Q: A surface of helix, strand and loop mixes greasy side chains with polar groups that are costly to strip of water. How can a nanobody satisfy both on a bacterial DUF493 domain-containing protein?

The target: MSDDLLLRLKEKLDEHHSFPCPYTFKFIVPLAKFAEMVELLKGFKFTTRESRTGKYISFTAELHMESSERVISIYRAAASIEGLIAL

The starting nanobody: EVQLLESGGGEVQPGGSLRLSCAASGFISDFGIMSWYRQAPGKQREWVSTISSSGRTFYAESVKGRFTISRDNAKNTLYLQMSSLRAEDTAVYYCAKLSRRRGGGGRYYPLYWGQGTLVTVKP

A: It has to bury nonpolar surface while replacing the hydrogen bonds that water supplies. All structures and binding effects here are computed, not measured, and may be mistaken. Numbering runs sequentially along each chain, with no antibody scheme. The starting design, our initial running best, has no reliable pose.

Q: Do the binder swaps I33V in CDR1 and G105T in CDR3 favour or disfavour binding?

A: They are predicted to disfavour it. Neither version docks convincingly, so contacts cannot explain why.

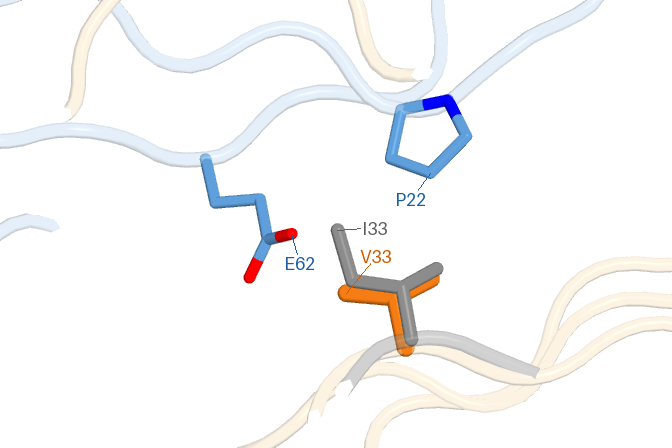
I33V near target P22 and E62, with the old side chain grey, the new orange and target residues blue. Each close-up shows one of several predicted models, with close polar atoms joined by dashes; the discussion ignores those that don't recur across predictions.

Q: Is complex formation favoured by S54N in CDR2 with L98W and Y109M in CDR3?

A: Disfavoured, in the prediction. This candidate also lacks a dependable pose.

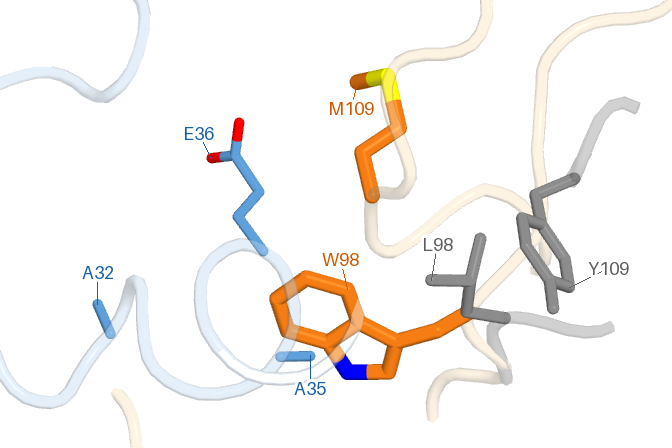
L98W and Y109M with target A32, A35 and E36.

Q: Do S53D and S54N in CDR2, plus G105L, cost us anything?

A: Yes, predicted binding drops, with still no trustworthy interface to interpret.

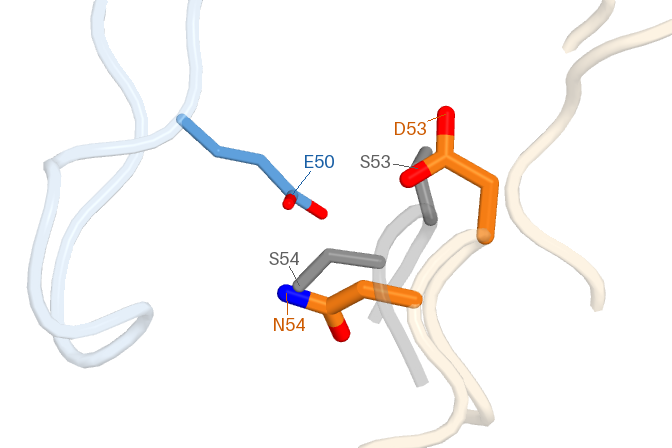
S53D and S54N with target E50.

Q: Would I33R with Y109A bind any differently from the running best?

A: Yes, it is expected to bind more weakly. Its placement remains uncertain, and the starting design stays.

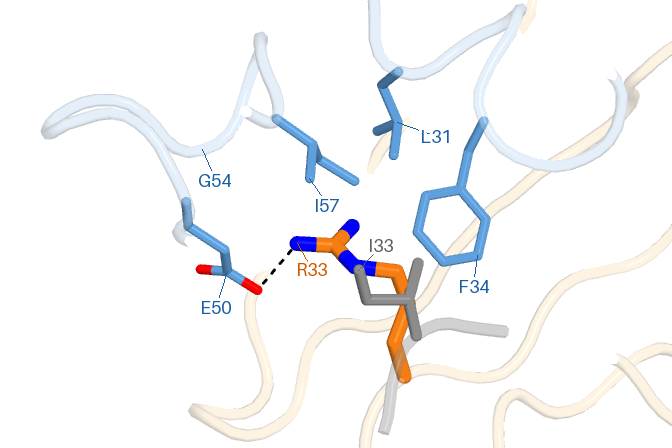
I33R with target L31, F34 and E50.

Q: Would S52F in CDR2 hurt how the binder sticks?

A: No, it is predicted to help. A credible pose appears, with F52 against target L31, E50 and I57. The ring probably supplies a hydrophobic anchor that serine cannot. This candidate becomes the running best.

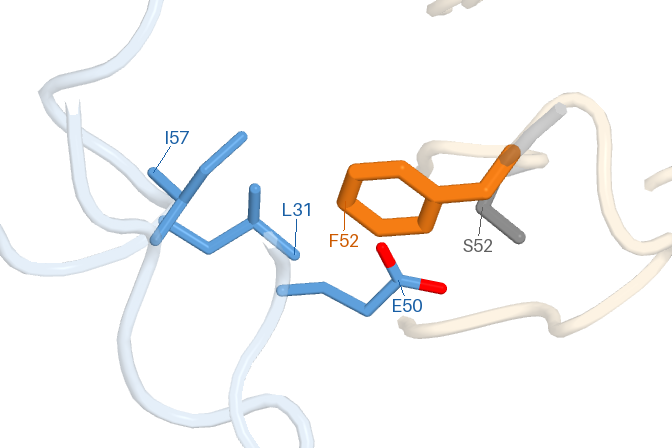
S52F with target L31, E50 and I57.

Q: With I33L, G103Q and Y109D, is binding tightened or loosened?

A: Tightened, as modelled, and all three carry forward. L33 keeps isoleucine's contact with target F34. In CDR3, two previously unengaged positions find partners. Q103 hydrogen-bonds to target K45, while D109 pairs backbone to backbone with target F46, rests against T47, and hydrogen-bonds to T48's backbone and side chain.

The pose shifts too: binder T50, L98 and Y108 gain target L31, T48 and K45 respectively, while binder R56, F58 and L98 lose target S51, T53 and V38. Polar partners seem to suit the target's strand, but no single swap can take the credit.

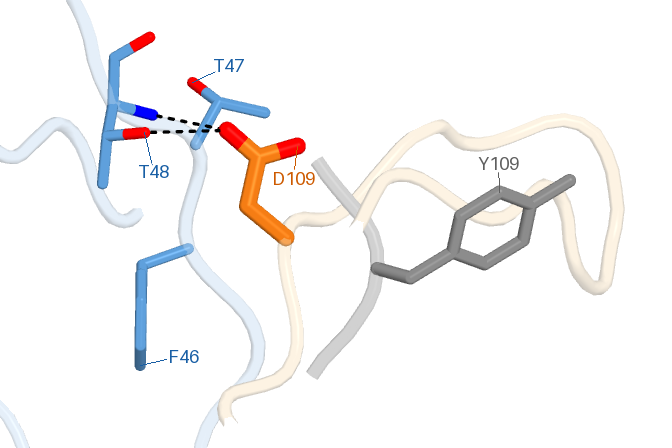
Y109D with target F46, T47 and T48.

Q: Does F31Y in CDR1 with R56T in CDR2 favour binding?

A: The pair strongly disfavours predicted binding, leaving no reliable pose. Binder F31 only grazes target T48, whereas R56 hydrogen-bonds to the backbone of target R52 and T53. Threonine may be too short to reach that loop, though neither swap is isolated.

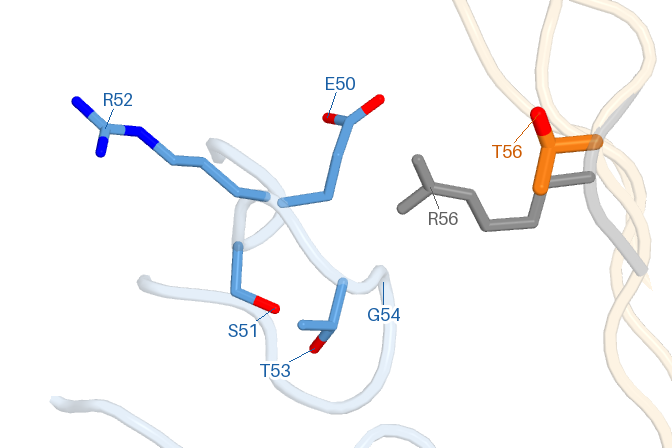
R56T with target E50, R52 and T53.

Q: Is complex formation favoured or disfavoured by F31L alone?

A: It is computed to be disfavoured. Leucine loses the ring's glancing contact with target T48, though so faint a touch may not explain everything.

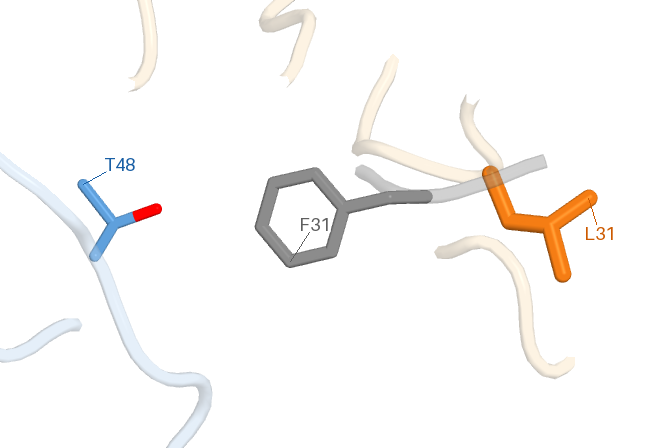
F31L with target T48.

Q: Is there a cost to F31N with L98Y?

A: Yes, a large predicted loss. N31 makes no lasting contact, and Y98 keeps target F34 but trades T48 for V38. The binder shifts: L111 gains target A35, but Q103 loses target K45, and D109 loses its pairing with target F46 and contact with T47. Those losses probably outweigh the new packing.

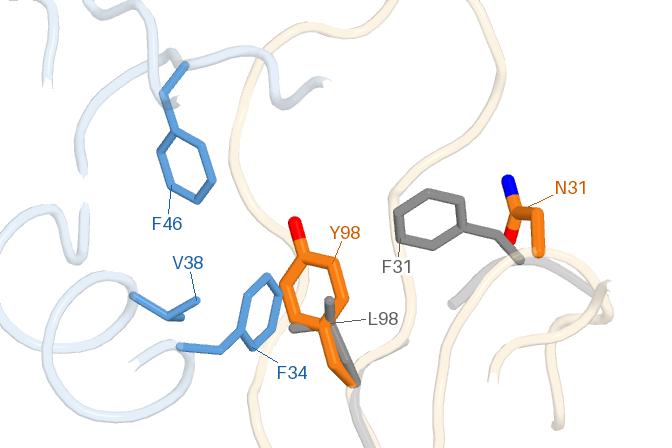
L98Y and F31N with target F34, V38 and F46.

Q: Would F52N, D109T and L111N change how it binds?

A: Yes, modelled binding is far weaker, with no settled pose. In the running best, F52 covers target L31, E50 and G54, and L111 in CDR3 covers target F34 and V38. Asparagines probably suit these largely nonpolar patches poorly, and threonine may disturb D109's hydrogen bonds.

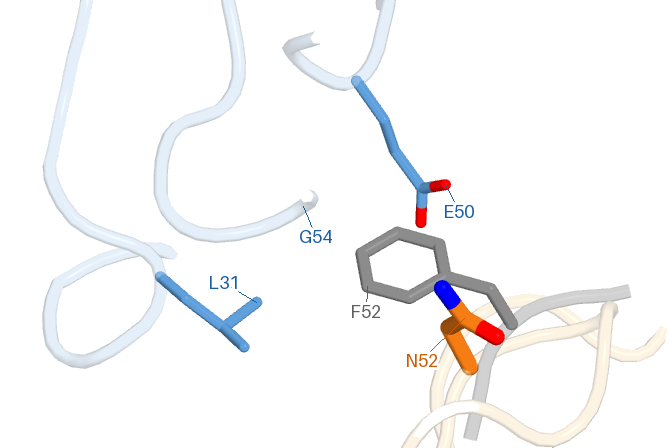
F52N with target L31, E50 and G54.

Q: Would R56Y hurt?

A: Yes, it is predicted to hurt badly, and the pose becomes uncertain. Tyrosine is large, so size alone seems insufficient. The backbone of target R52 and T53 probably suits arginine's flexible reach and hydrogen-bond donors.

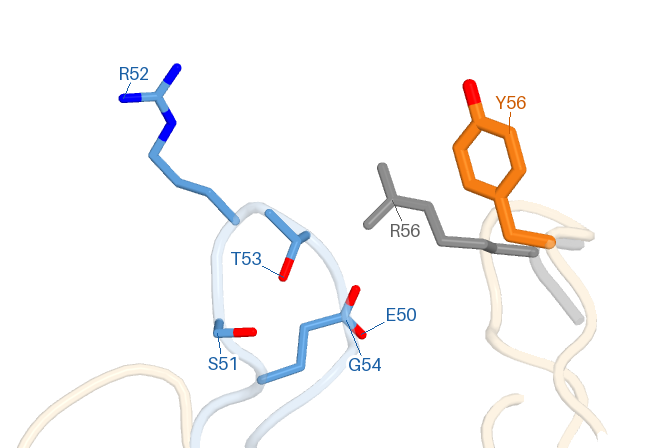
R56Y with target E50, R52 and T53.

Q: Does L98F tighten or loosen binding?

A: It loosens predicted binding. The ring adds target V38 and F46 to leucine's partners, F34 and T48, and binder L111 gains target A35. Yet Q103 and D109 lose the same contacts as in the L98Y candidate. An aromatic here may pry CDR3 from its polar partners.

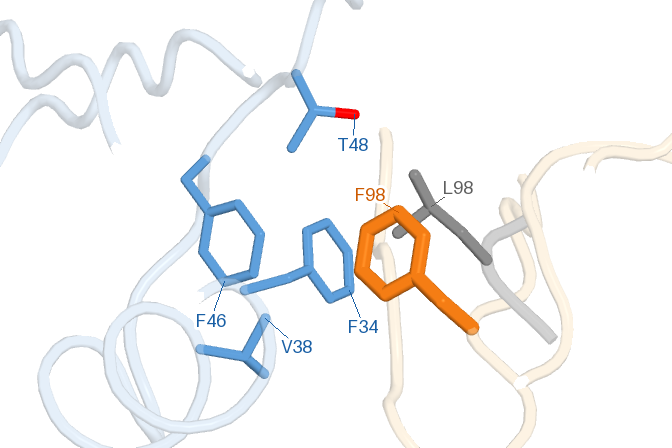
L98F with target F34, V38, F46 and T48.

Q: Does R100I in CDR3 favour or disfavour binding?

A: It is expected to disfavour it heavily. Isoleucine cannot replace arginine's hydrogen bond to the target T48 backbone, and binder Q103 releases target K45. New contacts from framework S35 and Y37 to target F34 apparently cannot compensate.

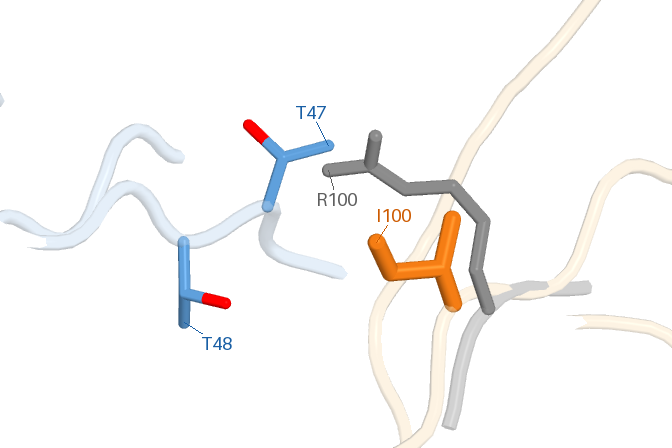
R100I with target T47 and T48.

Q: How does complex formation fare with F52Y and D109Y?

A: It is strongly disfavoured in the model, with no convincing pose. One swap adds a hydroxyl to the ring beside target L31; the other puts bulk where aspartate bonds to target T48. Either could be responsible.

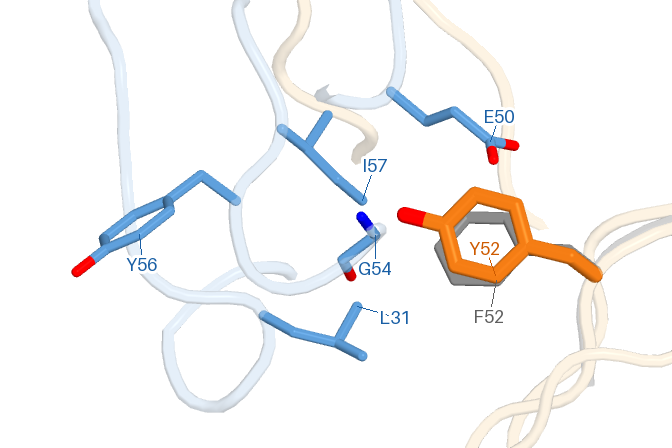
F52Y with target L31, E50 and G54.

Q: Do F52K, Q103G and D109Y cost any binding?

A: Yes, a great deal by prediction, and docking becomes unreliable. The ring against target L31 and the side chains bonding to target K45 and T48 go together, so their shares cannot be separated.

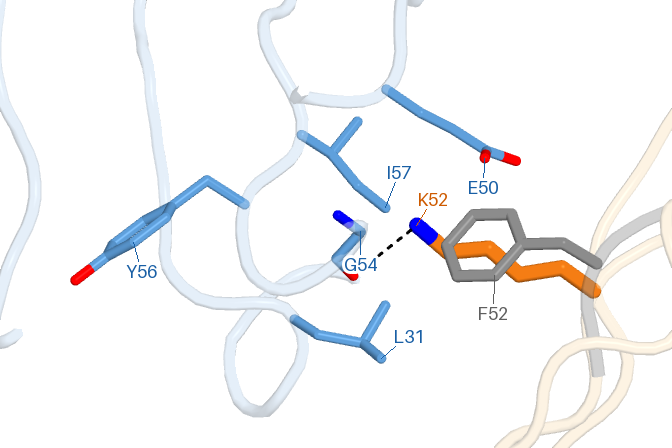
F52K with target L31, E50 and G54.

Q: Would F58N in CDR2 with D109Y bind differently from the running best?

A: Yes, far more weakly as computed, without a clear pose. Binder F58 lies against target L31 and G54, cover that asparagine probably cannot match. Every candidate restoring Y109 fares badly, but always alongside other swaps.

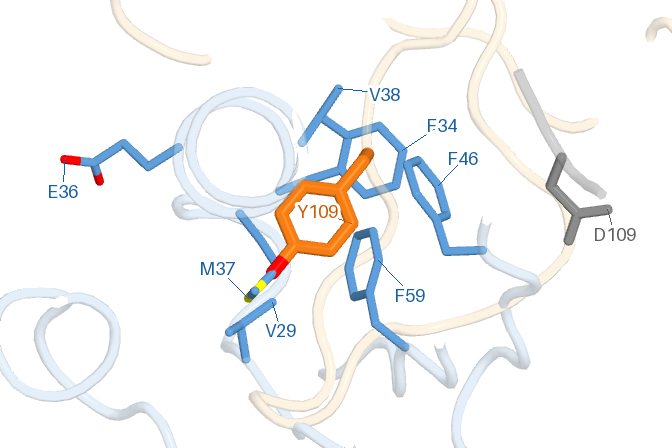
D109Y with target F34, V38 and F46.

Q: Would R56T, Q103D and Y108H hurt how it sticks?

A: Yes, severely in the prediction, leaving no dependable pose. Binder R56 holds the target's R52–T53 loop, while Q103 and Y108 meet target K45. Aspartate might attract that lysine, but any benefit does not rescue this combination.

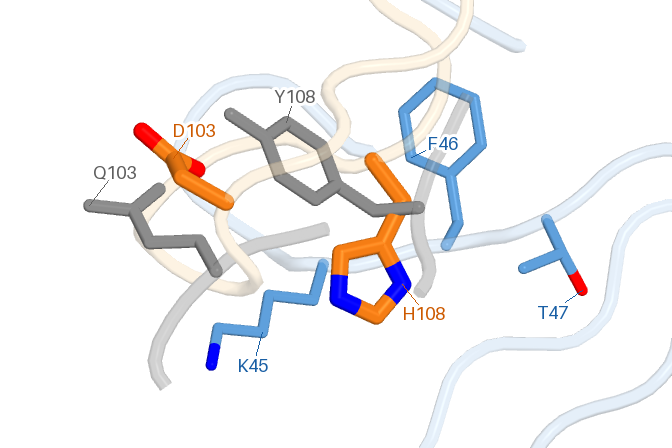
Y108H and Q103D with target K45, F46 and T47.

Q: With G106S and P110K in CDR3, is binding tightened or loosened?

A: Tightened, according to the model, making this the running best. Neither position steadily touches the target before or after, but binder D109 gains packing against target F46, and binder L111 against target A35. Replacing glycine and proline alters backbone preferences, which may seat these neighbours better.

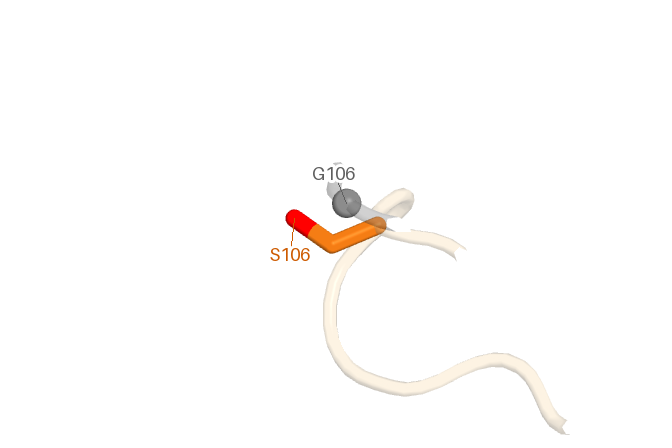
G106S, with no target residue near enough to draw.

Q: Does R107Q in CDR3 favour or disfavour binding?

A: Neither, as predicted. Both side chains merely brush target T47. Binder L111 loses target A35 without evident cost, and the running best stays.

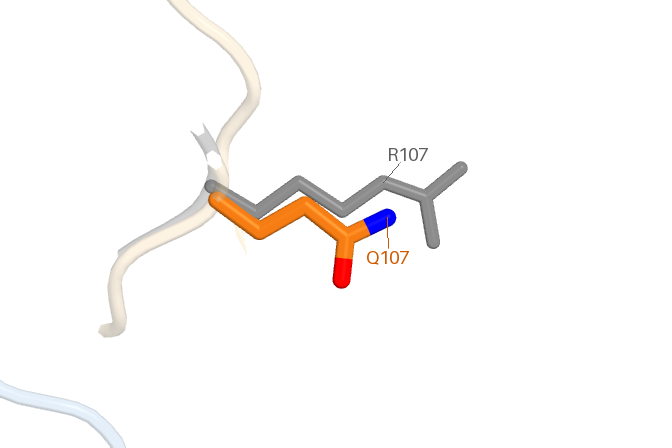
R107Q, with no target residue near enough to draw.

Q: Which design is best overall?

A: The one carrying I33L, S52F, G103Q, G106S, Y109D and P110K. Its predicted binding is far better than the start's, with moderate confidence in the interface.

Its sequence: EVQLLESGGGEVQPGGSLRLSCAASGFISDFGLMSWYRQAPGKQREWVSTIFSSGRTFYAESVKGRFTISRDNAKNTLYLQMSSLRAEDTAVYYCAKLSRRRQGGSRYDKLYWGQGTLVTVKP

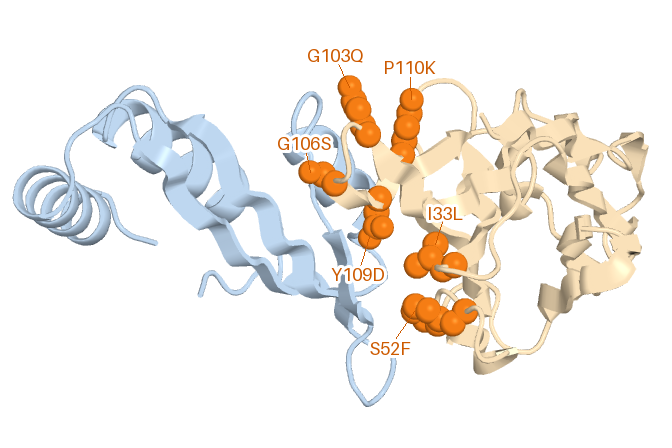
The final complex, target pale blue and binder pale orange, with side chains that differ from the start as orange spheres.

Q: What does this target want from a binder?

A: The predictions favour nonpolar cover in two places. Binder aromatics F52, F58 and framework W47 gather around target L31, while leucines at binder 33, 98 and 111 meet target F34 on the helix.

Around these, they favour hydrogen bonding. Binder R56 reaches the backbone of target R52 and T53 and forms a salt bridge with target E50. Binder R100 and the compact D109 hold the target's F46–T48 stretch, while binder Q103 bonds to target K45, with binder Y108 packed against that lysine. Binder S106 and K110 appear to help indirectly, as a pair.

They argue against replacing binder R56 or R100, shrinking F31, or putting an aromatic at 98. Extra packing appears a poor trade when it costs CDR3 its hydrogen bonds.